User: The target is a beta/gamma crystallin domain-containing protein from Streptomyces marokkonensis.

Target sequence: MVKNALKAVGTILTAVVLATGFSSSASAANRVDCAGRTDFVTLIAPTGVEYCFANAGTLHLSVLTHEIKSGNNRVVVTFHDGEVWRLDQKYLHAHIHGTVVRLDIY

Starting minibinder: QERLEELMERLGFSEEQREVIRAVYRESYAREQAKQPGGAPLSVTLARQPAPPDAKSQLVVLYFYDERGEEVAPHAARVLFTPEQRAARLAQ

Folding the sequences together gives this model.
């Protein structure tokens, strides 16, 4: 009767609110110092220069790139010619040549 | 490397696609083997990553395994579809 309805309502709604709170605190992906870490999304230029990115979100950029490391993320990469690449695995080393114009980090 | 050639043959890669995969394999194998205790040899397998029908290219994932059979860092090569492959994929 009333006991069953109260049990179902209170438990489910509380869990949803907590998940929403974490999502809103990570507003956007941003460039960071690589600091020798392997868990960042990393774009590597043909010169060997590394660009590291943290946090889930979308970045717009223009980086000539020959290798992409997904780190602890799944990543969608958009190139200047409109090609879209899905790196569906964490810690993947993708040997891709092109100018990256958009990163979507998950 | 003889295993790599068999895998590429089985997966139906063109010679141009195979050259790209070989180049990535040589670099990636050397890099990952250097991380192994004593430079121990690695095993390799290949897989095509699914791509949309209108994609111009495809990722080919190179999976490396240590002497215990544990996967180490995977690598991927980008191969361009041949005009014939693109046409076949769009026609399905």
């Amino acid at each position: 009767m009333v006991k069953n309805a109260l049990k179902a309502v209170g438990t489910i709604l509380t869990a949803v609110v907590l998940a929403t709170g974490f999502s809103s605190s990570a507003s956007a992906a941003n460039r960071v110092d690589c600091a020798g870490r392997t868990d960042f999304v990393t774009l590597i230029a043909p010169t060997g220069v590394e660009y590291c990115f943290a946090n889930a979100g979308t970045l717009h950029l223009s980086v000539l790139t020959h290798e992409i490391k997904s780190g602890n993320n799944r990543v969608v990469v958009t190139f200047h010619d409109g090609e879209v690449w899905r790196l569906d695995q964490k810690y993947l080393h993708a040997h891709i040549h092109g100018t990256v114009v958009r990163l979507d980090i998950y | 490397q003889e295993r790599l050639e068999e895998l590429m043959e089985r997966l139906g890669f063109s010679e141009e696609q195979r050259e790209v995969i070989r180049a990535v394999y040589r670099e990636s194998y050397a890099r990952e083997q250097a991380k192994q205790p004593g430079g121990a040899p690695l095993s390799v397998t290949l897989a095509r990553q699914p791509a949309p029908p209108d994609a111009k290219s495809q990722l080919v994932v190179l999976y490396f395994y240590d002497e215990r059979g544990e996967e180490v860092a995977p690598h991927a090569a980008r191969v361009l579809f041949t005009p014939e492959q693109r046409a076949a994929r769009l026609a399905q």

Advisor: Every structure and outcome here is a computational prediction, unconfirmed by experiment.

User: What is the predicted effect on binding of the mutant carrying S28N, Q58M and Y63K?

Advisor: Decline. In the binder's second helix, Asn28 gains a hydrogen bond to target His95, while Met58 only grazes target Trp85, as glutamine did. Lys63 loses tyrosine's hydrogen bond and packing with target Gln89, which binder Pro74 now contacts. Binder Arg31 also loses its bonds to target Glu67 and His93. The losses may outweigh the gains, but no single substitution can be blamed.

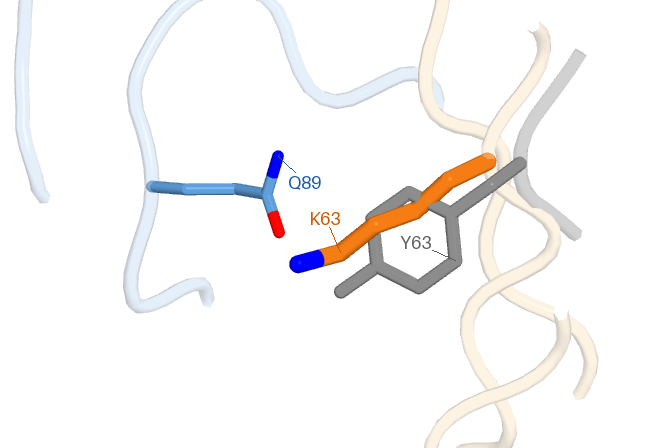
Y63K beside target Gln89, with the old side chain gray, the new one orange and target residues blue. The close-ups each come from a single predicted structure, whose polar contacts are dashed; the text counts only contacts that most of the models share.

User: Could you say whether Q49E, L59I and R78E together are favourable?

Advisor: No, they are predicted to be strongly unfavourable. The mutant has no reliable pose, so only the old contacts offer clues. Binder Gln49 hydrogen-bonds to the backbone of target Arg86, and Leu59 and Arg78 both pack against target Trp85 and Ile96. Arg78 also forms a salt bridge with target Glu83. Reversing its charge could turn that attraction into repulsion, though the other substitutions may contribute.

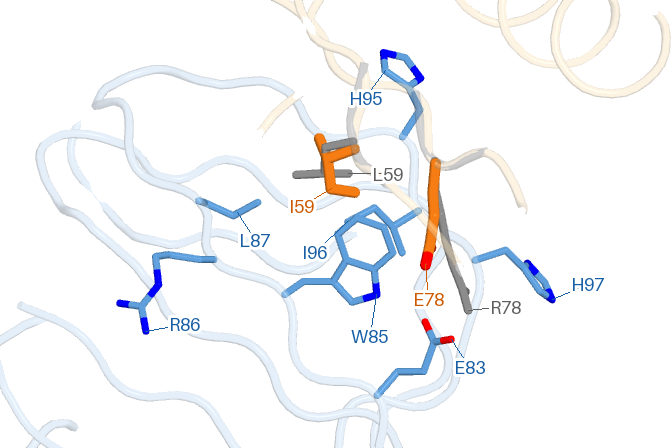
R78E and L59I laid onto the earlier pose, near target Glu83, Trp85 and Ile96.

User: What's the verdict on S57Y, V61T and A76L?

Advisor: Unfavourable, with weaker predicted binding. Tyr57 rests against target Glu83 but loses serine's hydrogen bond to it and its packing on Trp85. Thr61 barely reaches the target. Leu76, in the binder's third strand, keeps alanine's contacts and adds target Trp85. However, binder Gln49 loses its hydrogen bond and Leu59 leaves target Ile96, so the extra bulk may unsettle the fit.

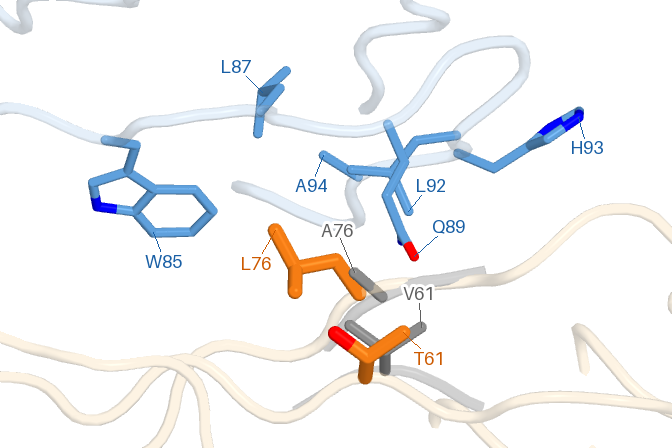
A76L and V61T with target Trp85, Gln89, Leu92 and Ala94.

User: Gain, loss or no change from T45R?

Advisor: A predicted gain. Position 45, in the binder's first strand, makes no lasting target contact as either threonine or arginine, so the contacts don't explain it. T45R is carried forward in the best design so far.

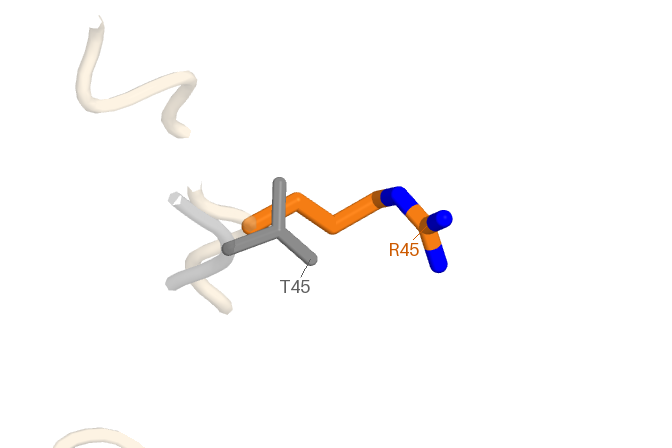
T45R, with no target residue close enough to be drawn.

User: Suppose E27Y were added. Would this become a poorer binder?

Advisor: Yes, it is predicted to be poorer. Glu27, in the binder's second helix, sits near the like charge of target Glu67. Tyrosine removes that pairing and packs against target His95, and binder Tyr63 gains packing on target Gln89. These changes look helpful, so the contacts leave the decline unexplained.

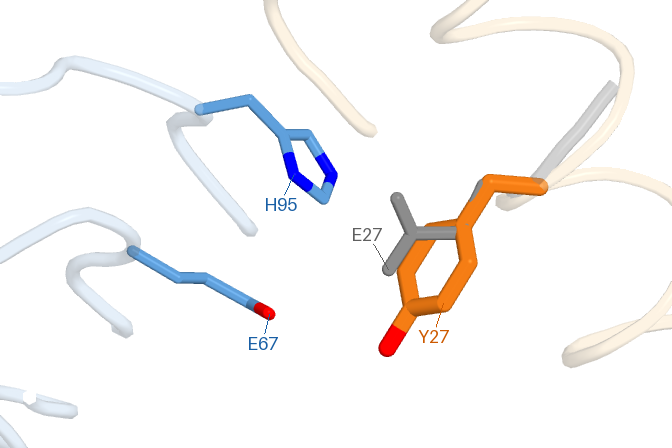
E27Y with target Glu67 and His95.

User: Give me a verdict on the predicted effect of R3T, R31E and P74A.

Advisor: Improvement. Position 3, in a binder loop, is off the interface before and after. Glu31 gives up arginine's salt bridge with target Glu67 and hydrogen bond to His93, so these appear dispensable. Ala74 loses proline's packing on target Tyr91 and Leu92 but keeps the backbone hydrogen bond with His93. The contacts don't account for the gain, and this mutant alone can't assign credit. All three substitutions join T45R in the best design so far.

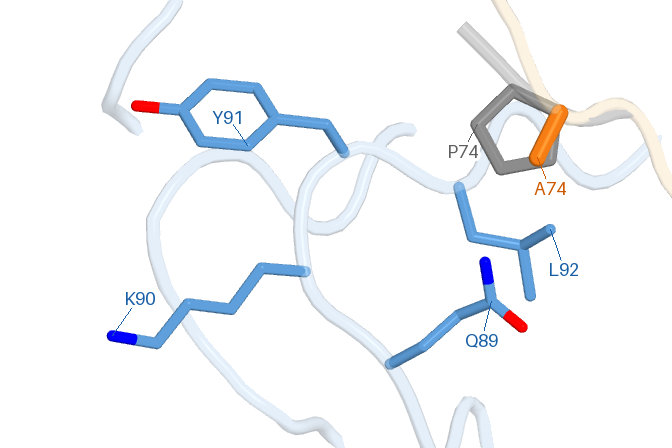
P74A beside target Gln89, Lys90, Tyr91 and Leu92.

User: Is the reverse substitution, A74P, favourable on its own?

Advisor: No, it is predicted to be unfavourable. Proline again packs on target Leu92, and the backbone bond to His93 remains. This isolates position 74 and shows that alanine is preferred here despite touching less. Proline's rigid ring may suit the pairing of binder and target strands less well. Ala74 stays.

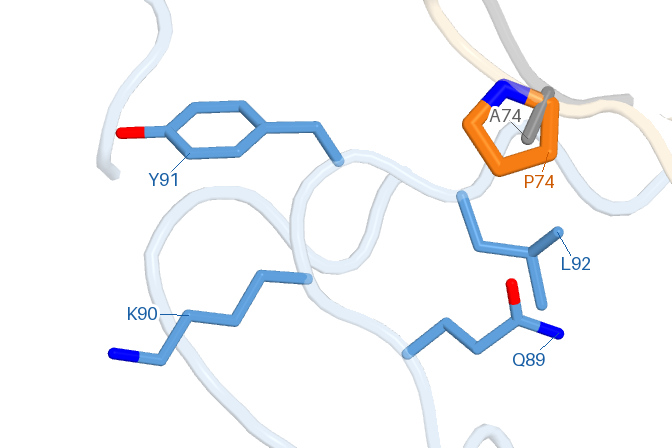
A74P with target residues Gln89 through Leu92.

User: And the verdict on V61F?

Advisor: Neutral, with predicted binding about the same. Valine in the binder's second strand only brushes target Leu92, whereas phenylalanine packs against it. The ring fits but brings no clear benefit, so Val61 is kept.

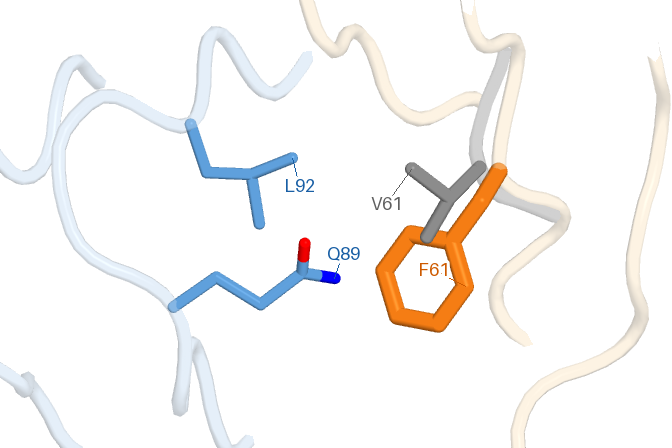
V61F near target Gln89 and Leu92.

User: Is A76W a gain, a loss or no change?

Advisor: A large predicted loss. Binder Ala76 packs against target Leu92 and Ala94 while its backbone hydrogen-bonds with His93 and His95. With tryptophan, no dependable pose emerges. The paired backbones probably leave too little room for so large a ring.

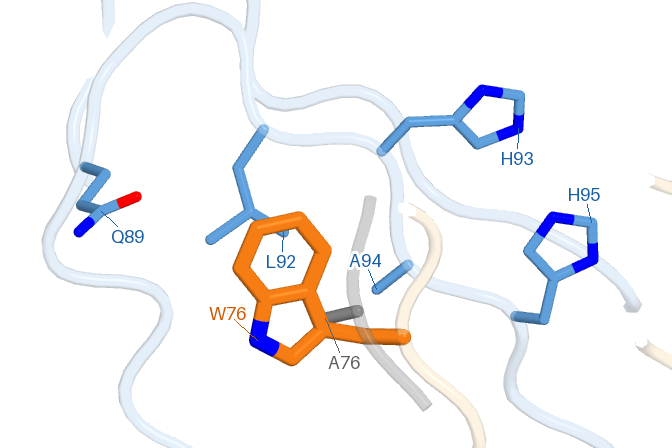
A76W with target Leu92, His93, Ala94 and His95.

User: Suppose V24T, A74N and A76L were present. Would binding suffer?

Advisor: Yes, it is predicted to be far poorer, and the binder can't be placed with confidence. Val24, in the second helix, normally packs on target His95, and both alanines pair with the target's backbone. Leu76 now features in two weaker mutants and is a plausible suspect, but the more polar Thr24 and Asn74 could also matter.

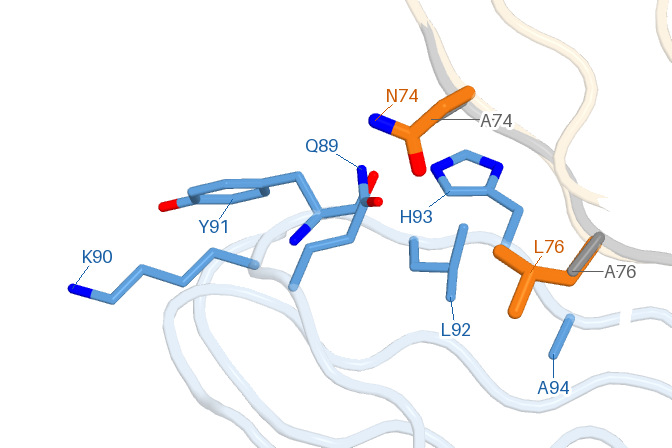
A76L and A74N laid onto the earlier pose, beside target residues Gln89 through Ala94.

User: What is the predicted effect of E32V?

Advisor: None. Neither glutamate nor valine at this position in the binder's second helix keeps steady contact with the target, which fits the result. Glu32 stays.

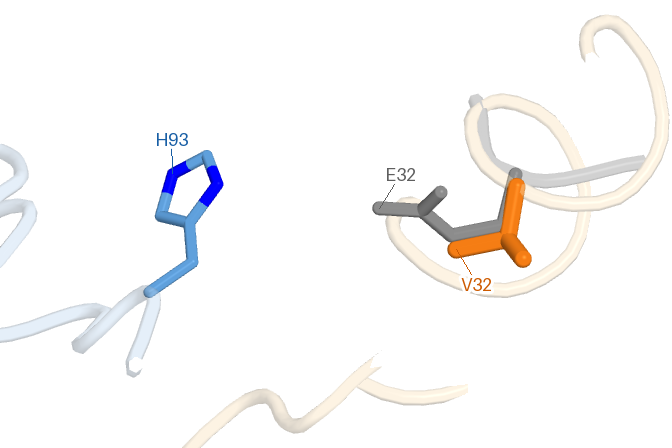
E32V with target His93.

User: Could you say whether A76K is a favourable change?

Advisor: No, it is predicted to be very unfavourable, with no trustworthy pose. Lysine would put a long, charged side chain where alanine's methyl meets the nonpolar Leu92 and Ala94 of the target. Crowding would explain both this and the tryptophan result, and burying a charge may add to the cost.

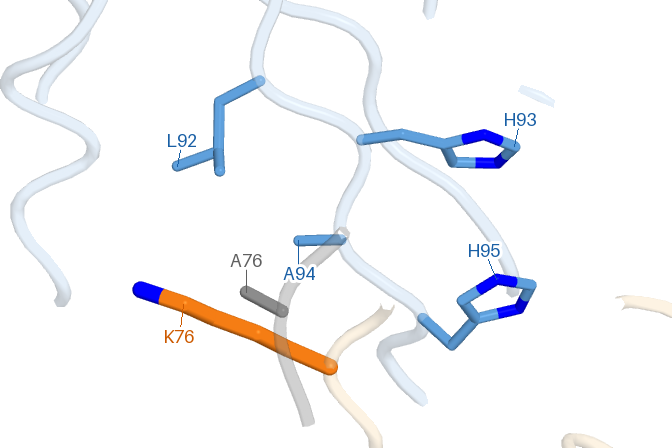
A76K beside target residues Leu92 through His95.

User: What's the verdict on A76I?

Advisor: Unfavourable, with much weaker predicted binding. Isoleucine keeps the packing on target Leu92 and Ala94 and both backbone bonds, but binder Leu59 loses target Ile96, as in the first Leu76 mutant. Even a nonpolar replacement fares badly, suggesting that size is the constraint and that bulk here disturbs nearby packing.

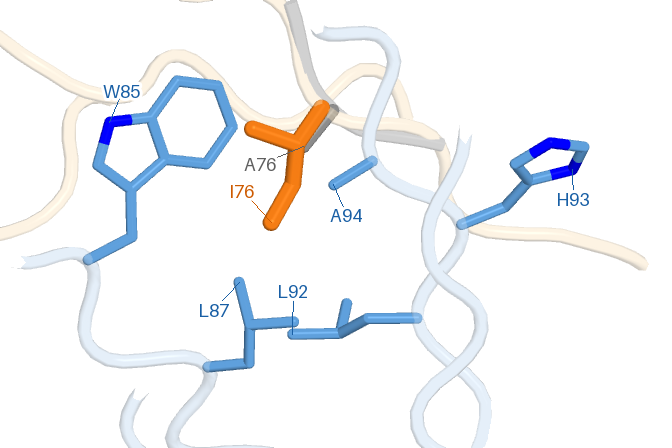
A76I with target Trp85, Leu87, Leu92 and Ala94.

User: Gain, loss or no change from E27Y, A51V and E71F?

Advisor: A predicted loss. Tyr27 again trades proximity to target Glu67 for packing on His95. Positions 51 and 71 lie in binder loops and have no stable target contact before or after. The result agrees with E27Y alone, though the loop substitutions may play a part.

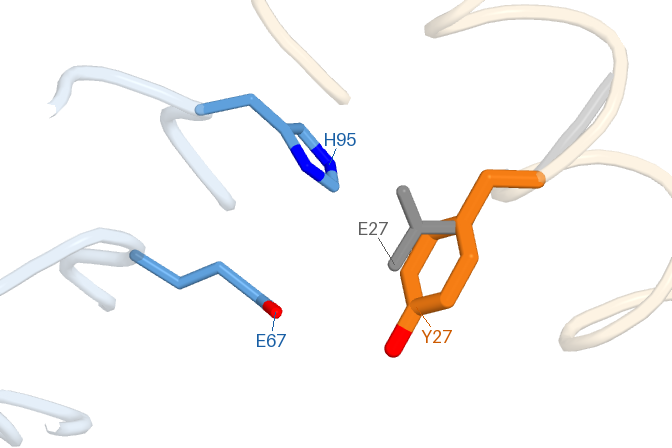
E27Y shown with target Glu67 and His95.

User: Suppose E27D were present. Would the design bind more poorly?

Advisor: No, it is predicted to be about as good as before. The shorter aspartate no longer lies close to target Glu67 and makes no steady contact. Neither this nor tyrosine helps, so the like-charge pairing seems to cost little. Glu27 is retained.

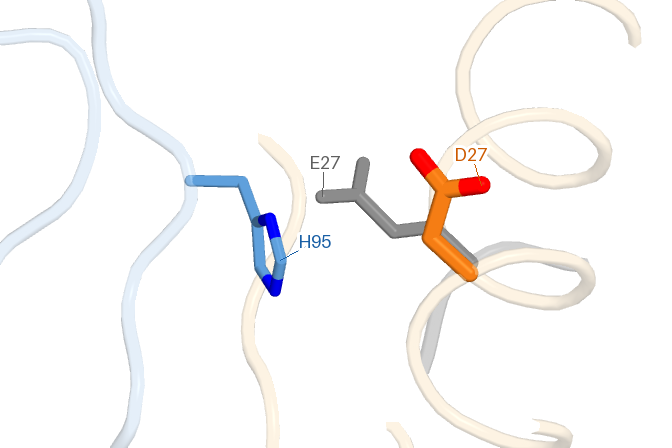
E27D with target His95.

User: How would you sum up the predicted effect of E31I, E32K and Q49N?

Advisor: A steep decline. Ile31 loses glutamate's faint touch on target His93, and position 32 remains off the interface. Asn49, one carbon shorter than glutamine, no longer hydrogen-bonds from its binder loop to the backbone of target Arg86. That is the clearest loss, although this mutant doesn't isolate it.

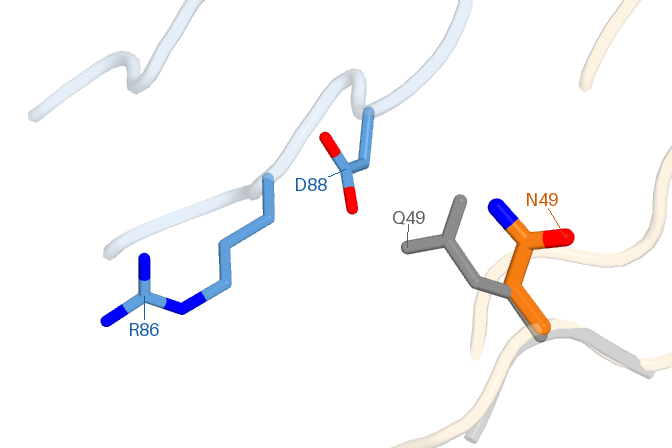
Q49N near target Arg86 and Asp88.

User: Which design is best overall?

Advisor: The one carrying R3T, R31E, T45R and P74A. It is predicted to bind better than the starting design, with a confidently modelled interface.

Final sequence: QETLEELMERLGFSEEQREVIRAVYRESYAEEQAKQPGGAPLSVRLARQPAPPDAKSQLVVLYFYDERGEEVAAHAARVLFTPEQRAARLAQ

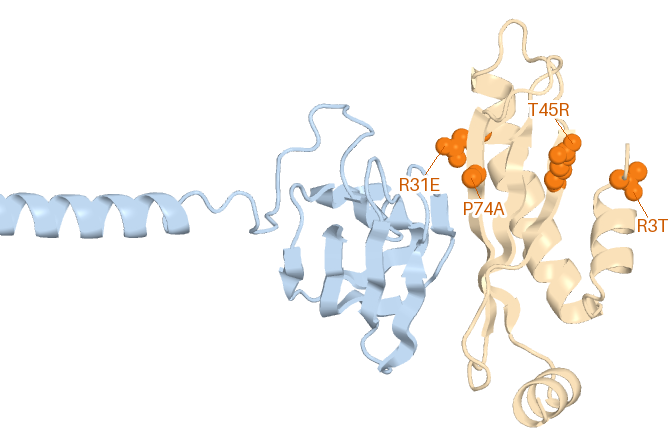
The final complex, with the target pale blue, the binder pale orange and side chains that differ from the start as orange spheres.

User: What does this target want from a binder?

Advisor: The predictions favour a binder strand that pairs its backbone with target His93 and His95 and keeps its side chains small at 74 and 76. Alanine beats proline at 74, and at 76 it beats tryptophan, lysine and isoleucine by a wide margin. Between them, binder His75 packs on target His93 and hydrogen-bonds to His95, which binder Val24 also covers.

Beside that strand, the favoured design sets Ser57 against target Trp85, and nonpolar Leu59 and the long Arg78 against both Trp85 and Ile96, with Arg78's positive charge meeting Glu83. Binder Gln49 and Tyr63 supply hydrogen bonds to the target's Arg86 backbone and Gln89. Mutants altering these residues fare worse, though always with other substitutions present. Arg45 helps without a steady contact, while positions 32 and 61 tolerate the changes tried.

The predictions argue against bulk at 76, proline at 74 and tyrosine at 27. On this surface, added packing alone is no sign of better modelled binding.